The target is a glycosyltransferase family A protein from Williamsia.

Target sequence: MIPSISVLTALGPHVAHHLADTAQSVLGQTLSGSQTWQWVICIDGPPMPLDVPDDPRIVVIAAGRPGGPGLCRNLAAAHADAPLLRNLDADDLLLPGALASDIAALADPTIGWTTSAARDLLPDGSVRDVAGASPGRMVPVGDIARQWAGGPIIDVHVTTVAMRAETLWAAGGYTALPRSEDVSLLARINLTSRGRHRSSVSLLYRKWSQQLTEQPRDETNRRVRERMSAAMLAALDRP

Starting binder: MDELEKAEEILEELGIDVSRKFLRIMIHLIKNSPIPGARNLVKNKDGDLFYINFPPEDDGKEVILQVSPVRRRRR

All structures and binding effects here are computed predictions, not measurements.

## Candidate 1

The binder swaps are I to M at position 25 and G to V at 37. I25, on the second helix, rests against target R188, L191, A231 and M232; loop residue G37 grazes target A176. With both swaps, predicted binding is far worse. No reliable pose emerges, so contacts cannot say which is responsible. The starting design remains the running best.

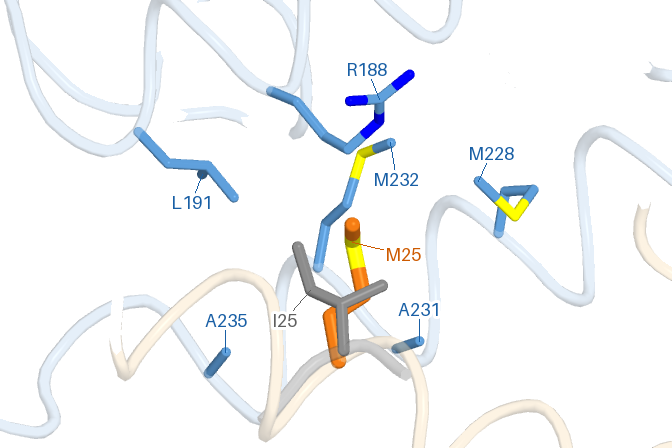
I to M at 25, overlaid on the earlier pose near target R188, L191, A231 and M232, with the old side chain gray, the new orange and target residues blue. Each close-up shows one of several predicted models, with close polar atoms joined by dashes; some don't hold up in repeat predictions, and the text doesn't count them.

## Candidate 2

The swaps are R to F at position 24 and P to V at 34. Binder R24 lies against the like-charged target R238 and hydrogen-bonds to the target backbone at P239. The backbone of binder P34 hydrogen-bonds to target R227. I'd call this pair a predicted winner, and it becomes the running best.

F24 covers target A234, A235 and R238, while V34 leans on target R227. Replacing a repelled charge with a ring that covers small nonpolar residues plausibly helps, though neither swap is tested alone.

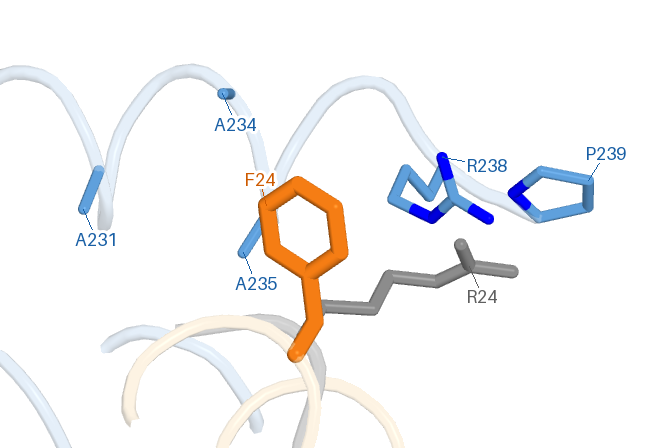
R to F at 24, beside target A234, A235, R238 and P239.

## Candidate 3

The swaps are F to Y at position 24 and L to A at 29. Binder F24 covers target A234, A235 and R238, and L29 touches target M228 and A231. This variant is predicted to bind far worse than the running best. Y24 keeps the ring's contacts, but A29 no longer reaches target A231. Lost nonpolar coverage may matter, as may the added hydroxyl.

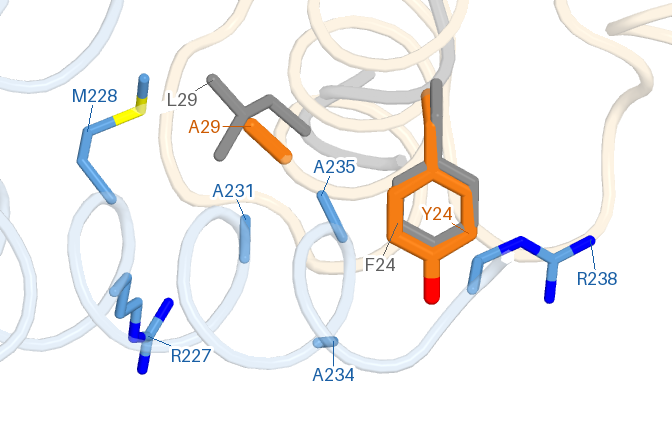
F to Y at 24 and L to A at 29, near target M228, A231, A234, A235 and R238.

## Candidate 4

The swaps are I to L at position 35 and N to Q at 40. Binder I35, in a loop, touches target L177. N40, on the first strand, hydrogen-bonds to the target's G172 backbone and rests on its T175. If both are made, the binder is expected to bind worse. Q40 keeps those contacts and adds a bond to the target's Y174 backbone, but L35 loses its hold. Isoleucine's branching may fit that loop better.

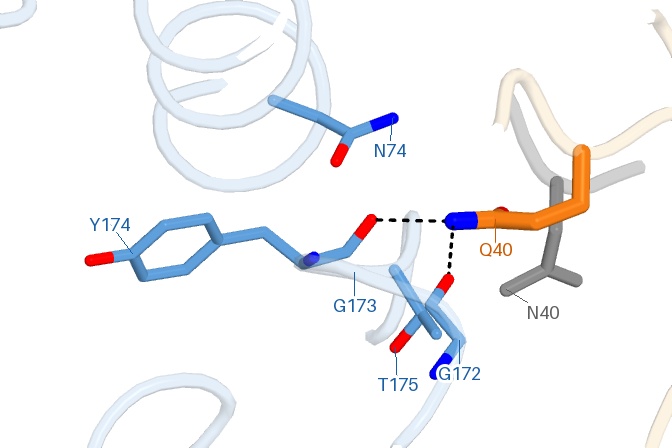
N to Q at 40, beside target G172, Y174 and T175.

## Candidate 5

The swaps are F to L at position 24 and R to K at 72. Binder F24 spans target A234, A235 and R238; R72, in the tail, hydrogen-bonds to the target's A78 backbone. I'd call this a heavy loser for predicted binding. L24 retains only target R238, and K72 makes no lasting contact. Leucine seems unable to cover the alanines as the ring does, though the lost tail bond could contribute.

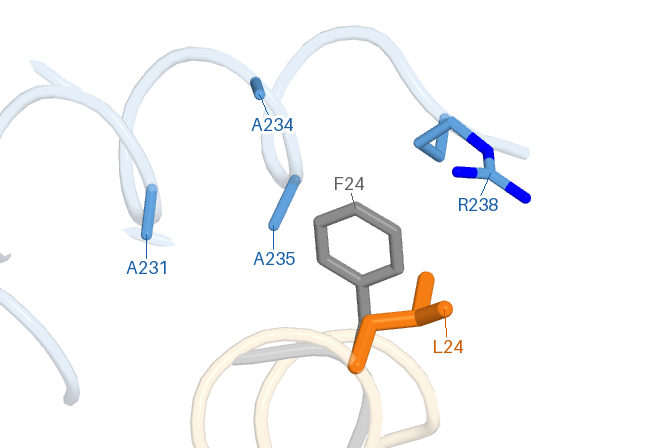
F to L at 24, near target A234, A235 and R238.

## Candidate 6

The swaps are R to P at position 20 and K to R at 21. Binder R20 sits near the like-charged target R238, and K21 lies along target L191, A235 and L236. Against the running best, this is a far poorer binder in the prediction. R21 hydrogen-bonds to the backbone of those same residues, while P20 makes no stable contact. Proline may disturb the start of the helix, or arginine may fit awkwardly despite its bonds.

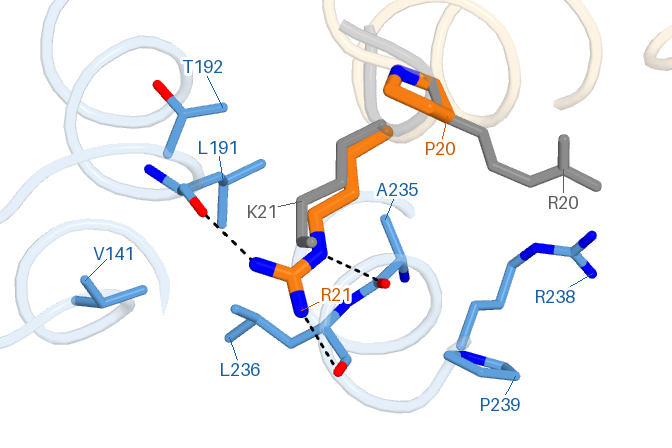
R to P at 20 and K to R at 21, near target L191, A235, L236 and R238.

## Candidate 7

The swaps are I to V at position 25 and L to V at 41. Binder I25 now nestles against target A231, M232 and A235, and the L41 backbone hydrogen-bonds to target N74. With both side chains shortened, modelled binding is far worse. V41 keeps its bond and touches target N74, but V25 loses target A235. Valine may underfill the space at 25.

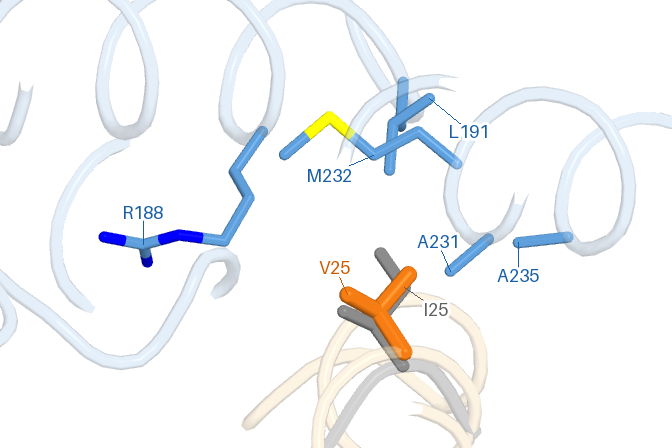
I to V at 25, beside target A231, M232 and A235.

## Candidate 8

The swaps are R to Y at position 20 and I to F at 25. Binder R20 is near target R238, and I25 meets target A231, M232 and A235. I'd call the pair a predicted loser by a wide margin. Y20 hydrogen-bonds to target R238 and lies against it. F25 reaches target R188 and M228 but gives up A235. The new contacts do not explain the drop; the ring at 25 may be too bulky.

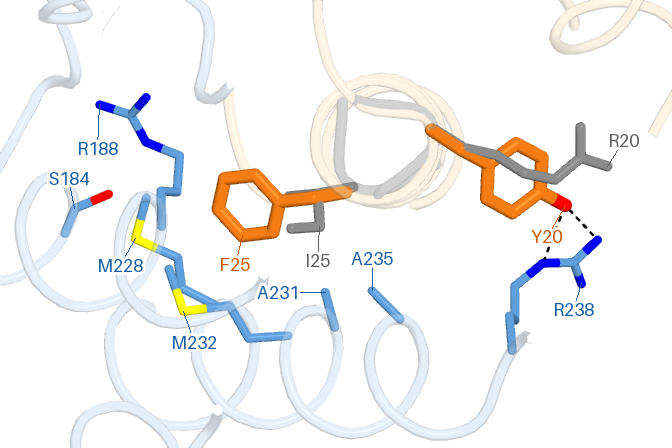
R to Y at 20 and I to F at 25, among target R188, M228, A231, M232, A235 and R238.

## Candidate 9

The swaps are F to L at position 24 and R to K at 39. Binder F24 covers target A234, A235 and R238, whereas R39 has no persistent contact. The variant is computed to bind far worse than the running best. K39 brushes target A176, and L24 again misses both alanines. The same loss with a different partner swap strengthens the suspicion that leucine covers too little.

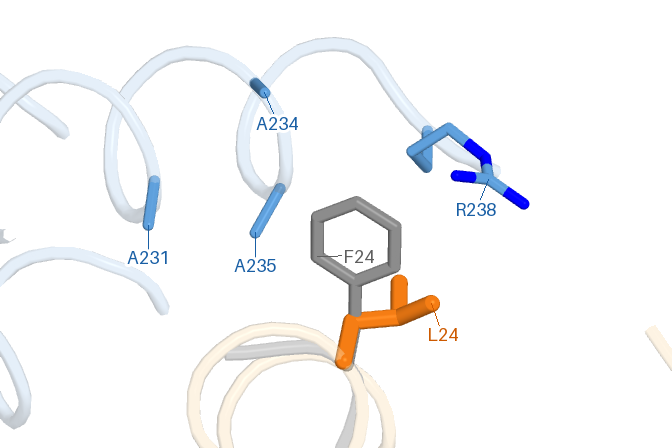
F to L at 24, with target A231, A234, A235 and R238.

## Candidate 10

The swaps are H to E at position 28 and E to K at 62. Binder H28 touches target A231, while loop residue E62 has no regular partner. If both are made, predicted binding weakens. Neither new residue holds a target contact, and binder L29 also slips off target A231. Glutamate is probably a poor cover for this nonpolar spot.

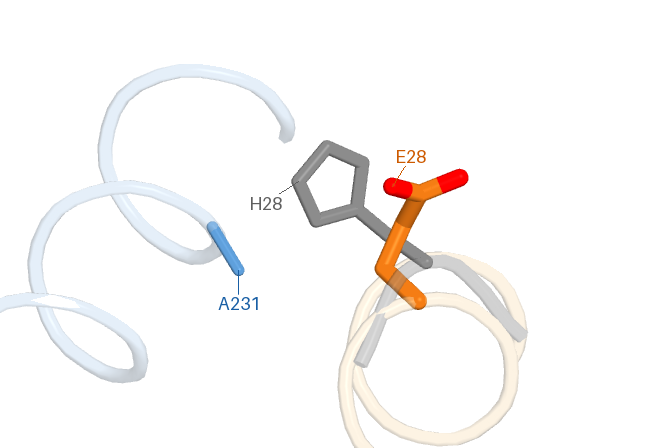
H to E at 28, next to target A231.

## Candidate 11

The swaps are F to Y at position 24 and R to G at 39. Binder F24 rests on target A234, A235 and R238; R39 has no lasting contact. I'd call this a large predicted loss. Y24 preserves the contacts and G39 skims target L71 and A176, so contacts offer no explanation. Glycine may loosen the strand, but both tyrosine candidates fare badly, leaving the hydroxyl suspect too.

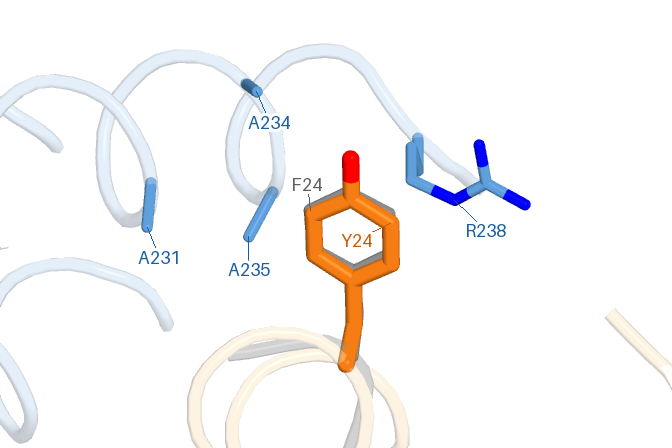
F to Y at 24, beside target A234, A235 and R238.

## Candidate 12

The swaps are V to G at position 18 and F to N at 24. Binder V18 lightly contacts target W169, A170 and G172, and F24 covers target A234, A235 and R238. This variant is predicted to be a far worse binder than the running best. It has no dependable pose to inspect. Losing nonpolar bulk at both positions, with a floppier loop, is a plausible cause.

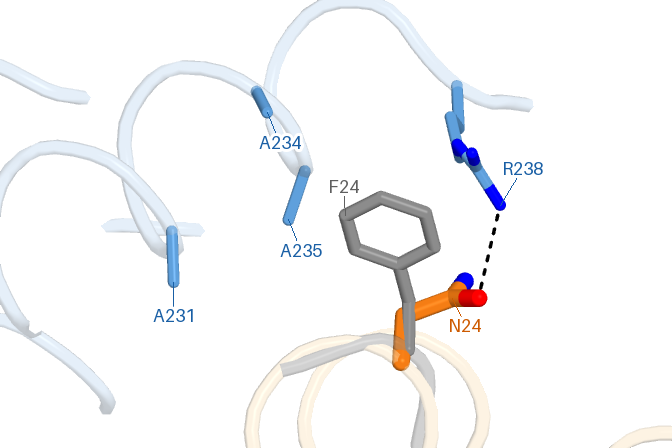
F to N at 24, near target A234, A235 and R238.

## Candidate 13

The swaps are L to I at position 4 and S to T at 19. Binder L4, on the first helix, grazes target R238; S19 hydrogen-bonds to the target's A170 backbone. With both swaps, the binder is expected to bind about equally well, and the running best stands. I4 has no stable contact. T19 keeps the bonds and also rests against target A170, suggesting that either small hydroxyl side chain serves.

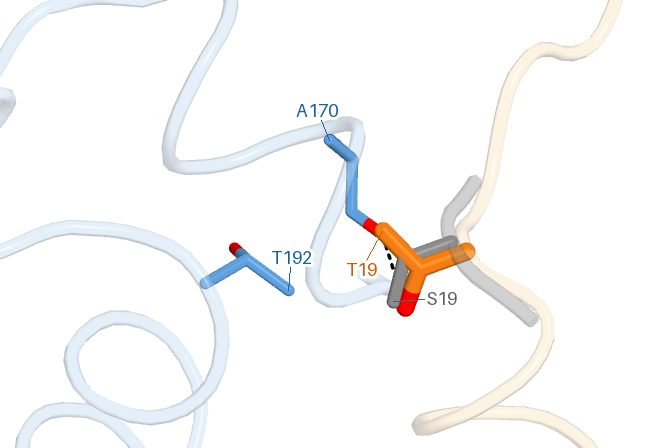
S to T at 19, with target A170 and T192.

## Candidate 14

The swaps are L to N at position 29 and N to D at 32. Binder L29 touches target M228 and A231, and N32 just reaches target R227. I'd call the pair a big loser for modelled binding. N29 keeps only target M228, and D32 still only brushes target R227, despite the opposite charge. A polar amide probably suits the nonpolar surface under 29 poorly.

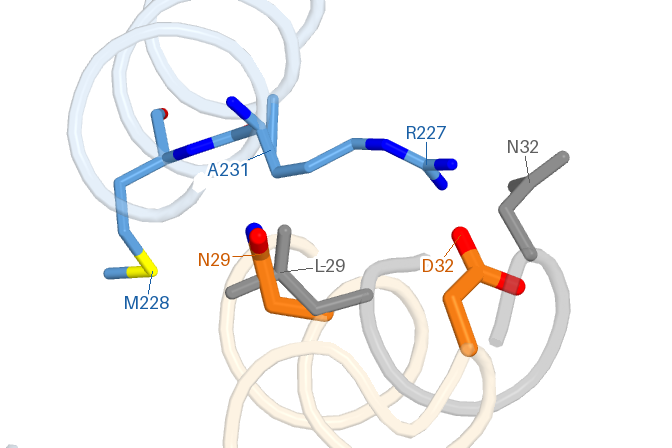
L to N at 29 and N to D at 32, near target R227, M228 and A231.

## Candidate 15

The swaps are K to E at position 21 and F to Q at 24. Binder K21 lies along target L191, A235 and L236, and F24 over target A234, A235 and R238. Relative to the running best, predicted binding is far weaker. E21 retains only target A235, while Q24 merely skims target A235 and R238. Both swaps appear to strip nonpolar coverage from the end of this target helix.

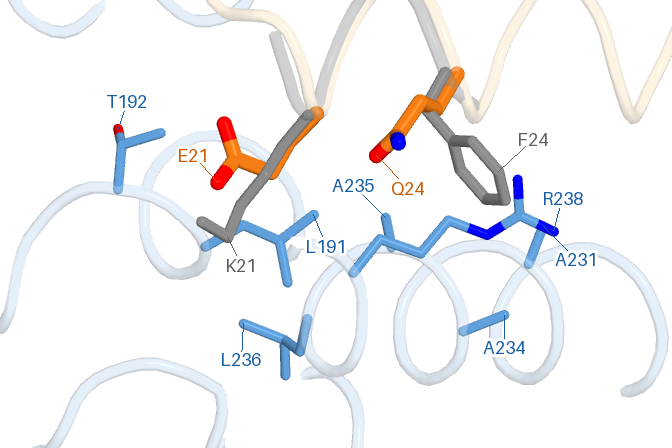
K to E at 21 and F to Q at 24, near target L191, A234, A235, L236 and R238.

## Candidate 16

The swaps are I to S at position 25 and L to I at 29. Binder I25 meets target A231, M232 and A235, and L29 meets target M228 and A231. If both are made, computed binding is far worse. I29 keeps leucine's partners, but S25 loses target A235, as valine and phenylalanine did. Serine is likely too small and polar here, although the swap at 29 is not cleared.

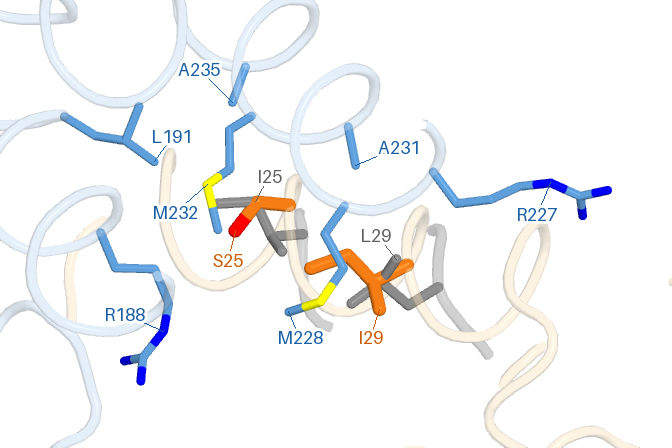
I to S at 25 and L to I at 29, beside target M228, A231, M232 and A235.

## Candidate 17

The swaps are D to L at position 17 and D to E at 59, both in loops. Binder D17 grazes target A170, and D59 has no lasting contact. I'd call this pair a winner for predicted binding, and it becomes the running best.

L17 settles against target E166 and W169, and binder K21 regains a hydrogen bond to the target's L191 backbone. E59 still holds no contact. Leucine is the likelier contributor, though not isolated: it removes a negative charge near a glutamate and offers a nonpolar surface to a tryptophan.

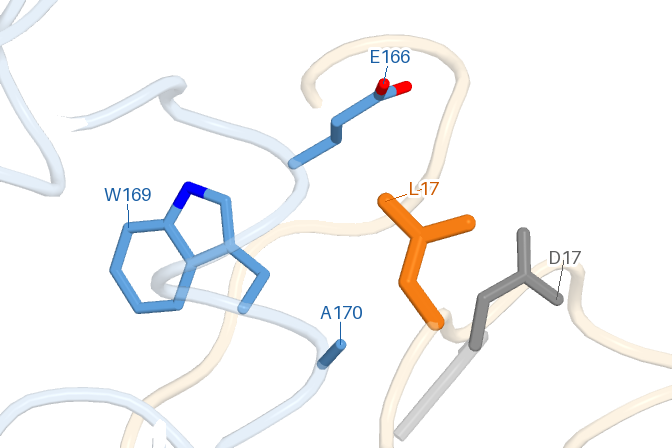
D to L at 17, with target E166, W169 and A170.

## Candidate 18

The swaps are E to I at position 8 and R to K at 74. Neither binder E8, on the first helix, nor R74, in the tail, keeps contact with the target. The variant is predicted to bind far worse than the running best. The new residues make no steady contacts either, yet binder L17 loses target E166, I35 loses target L177, and K21 loses its backbone bond. The effect seems indirect, and its cause is unclear.

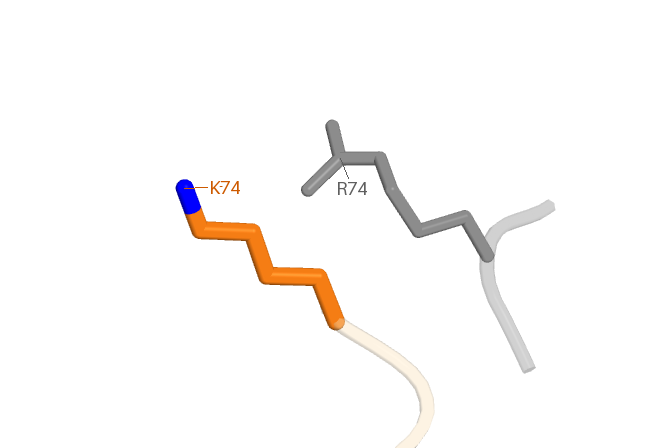
R to K at 74, with the old binder overlaid on the new pose and no target residue close enough to draw.

## What the predictions favor

The best design overall is candidate 17, which carries D to L at 17, R to F at 24, P to V at 34 and D to E at 59. It has a confidently modelled interface and is predicted to bind better than the start.

Final binder: MDELEKAEEILEELGILVSRKFLFIMIHLIKNSVIPGARNLVKNKDGDLFYINFPPEDEGKEVILQVSPVRRRRR

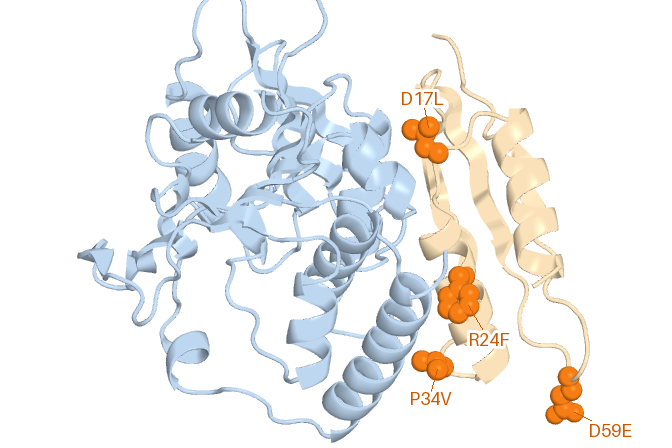
The final complex, with the target pale blue, the binder pale orange and side chains changed from the start as orange spheres.

Because every swap comes paired, single-position preferences are inferences. The predictions favor a largely nonpolar face on the binder's second helix, laid against the target helix from R227 to L236. That means phenylalanine at 24 over target A234, A235 and R238, isoleucine at 25 against target A231, M232 and A235, and leucine at 29 on target M228 and A231. Binder K21 and H28 flank these, and I35 reaches target L177.

Around target E166 to T175, the predictions favor leucine at binder position 17, serine or threonine at 19, and the retained F22, N40 and V42. Binder L41 and K43 add hydrogen bonds to target N74 and the backbone at A78 and A80.

They disfavor small or polar residues at binder positions 24, 25 and 29, and glutamate at 21 or 28. Even near matches, such as tyrosine or leucine at 24 and valine at 25, appear only in much poorer candidates. Extra hydrogen bonds do not guarantee better predicted binding, and positions outside the interface cannot be assumed free to change.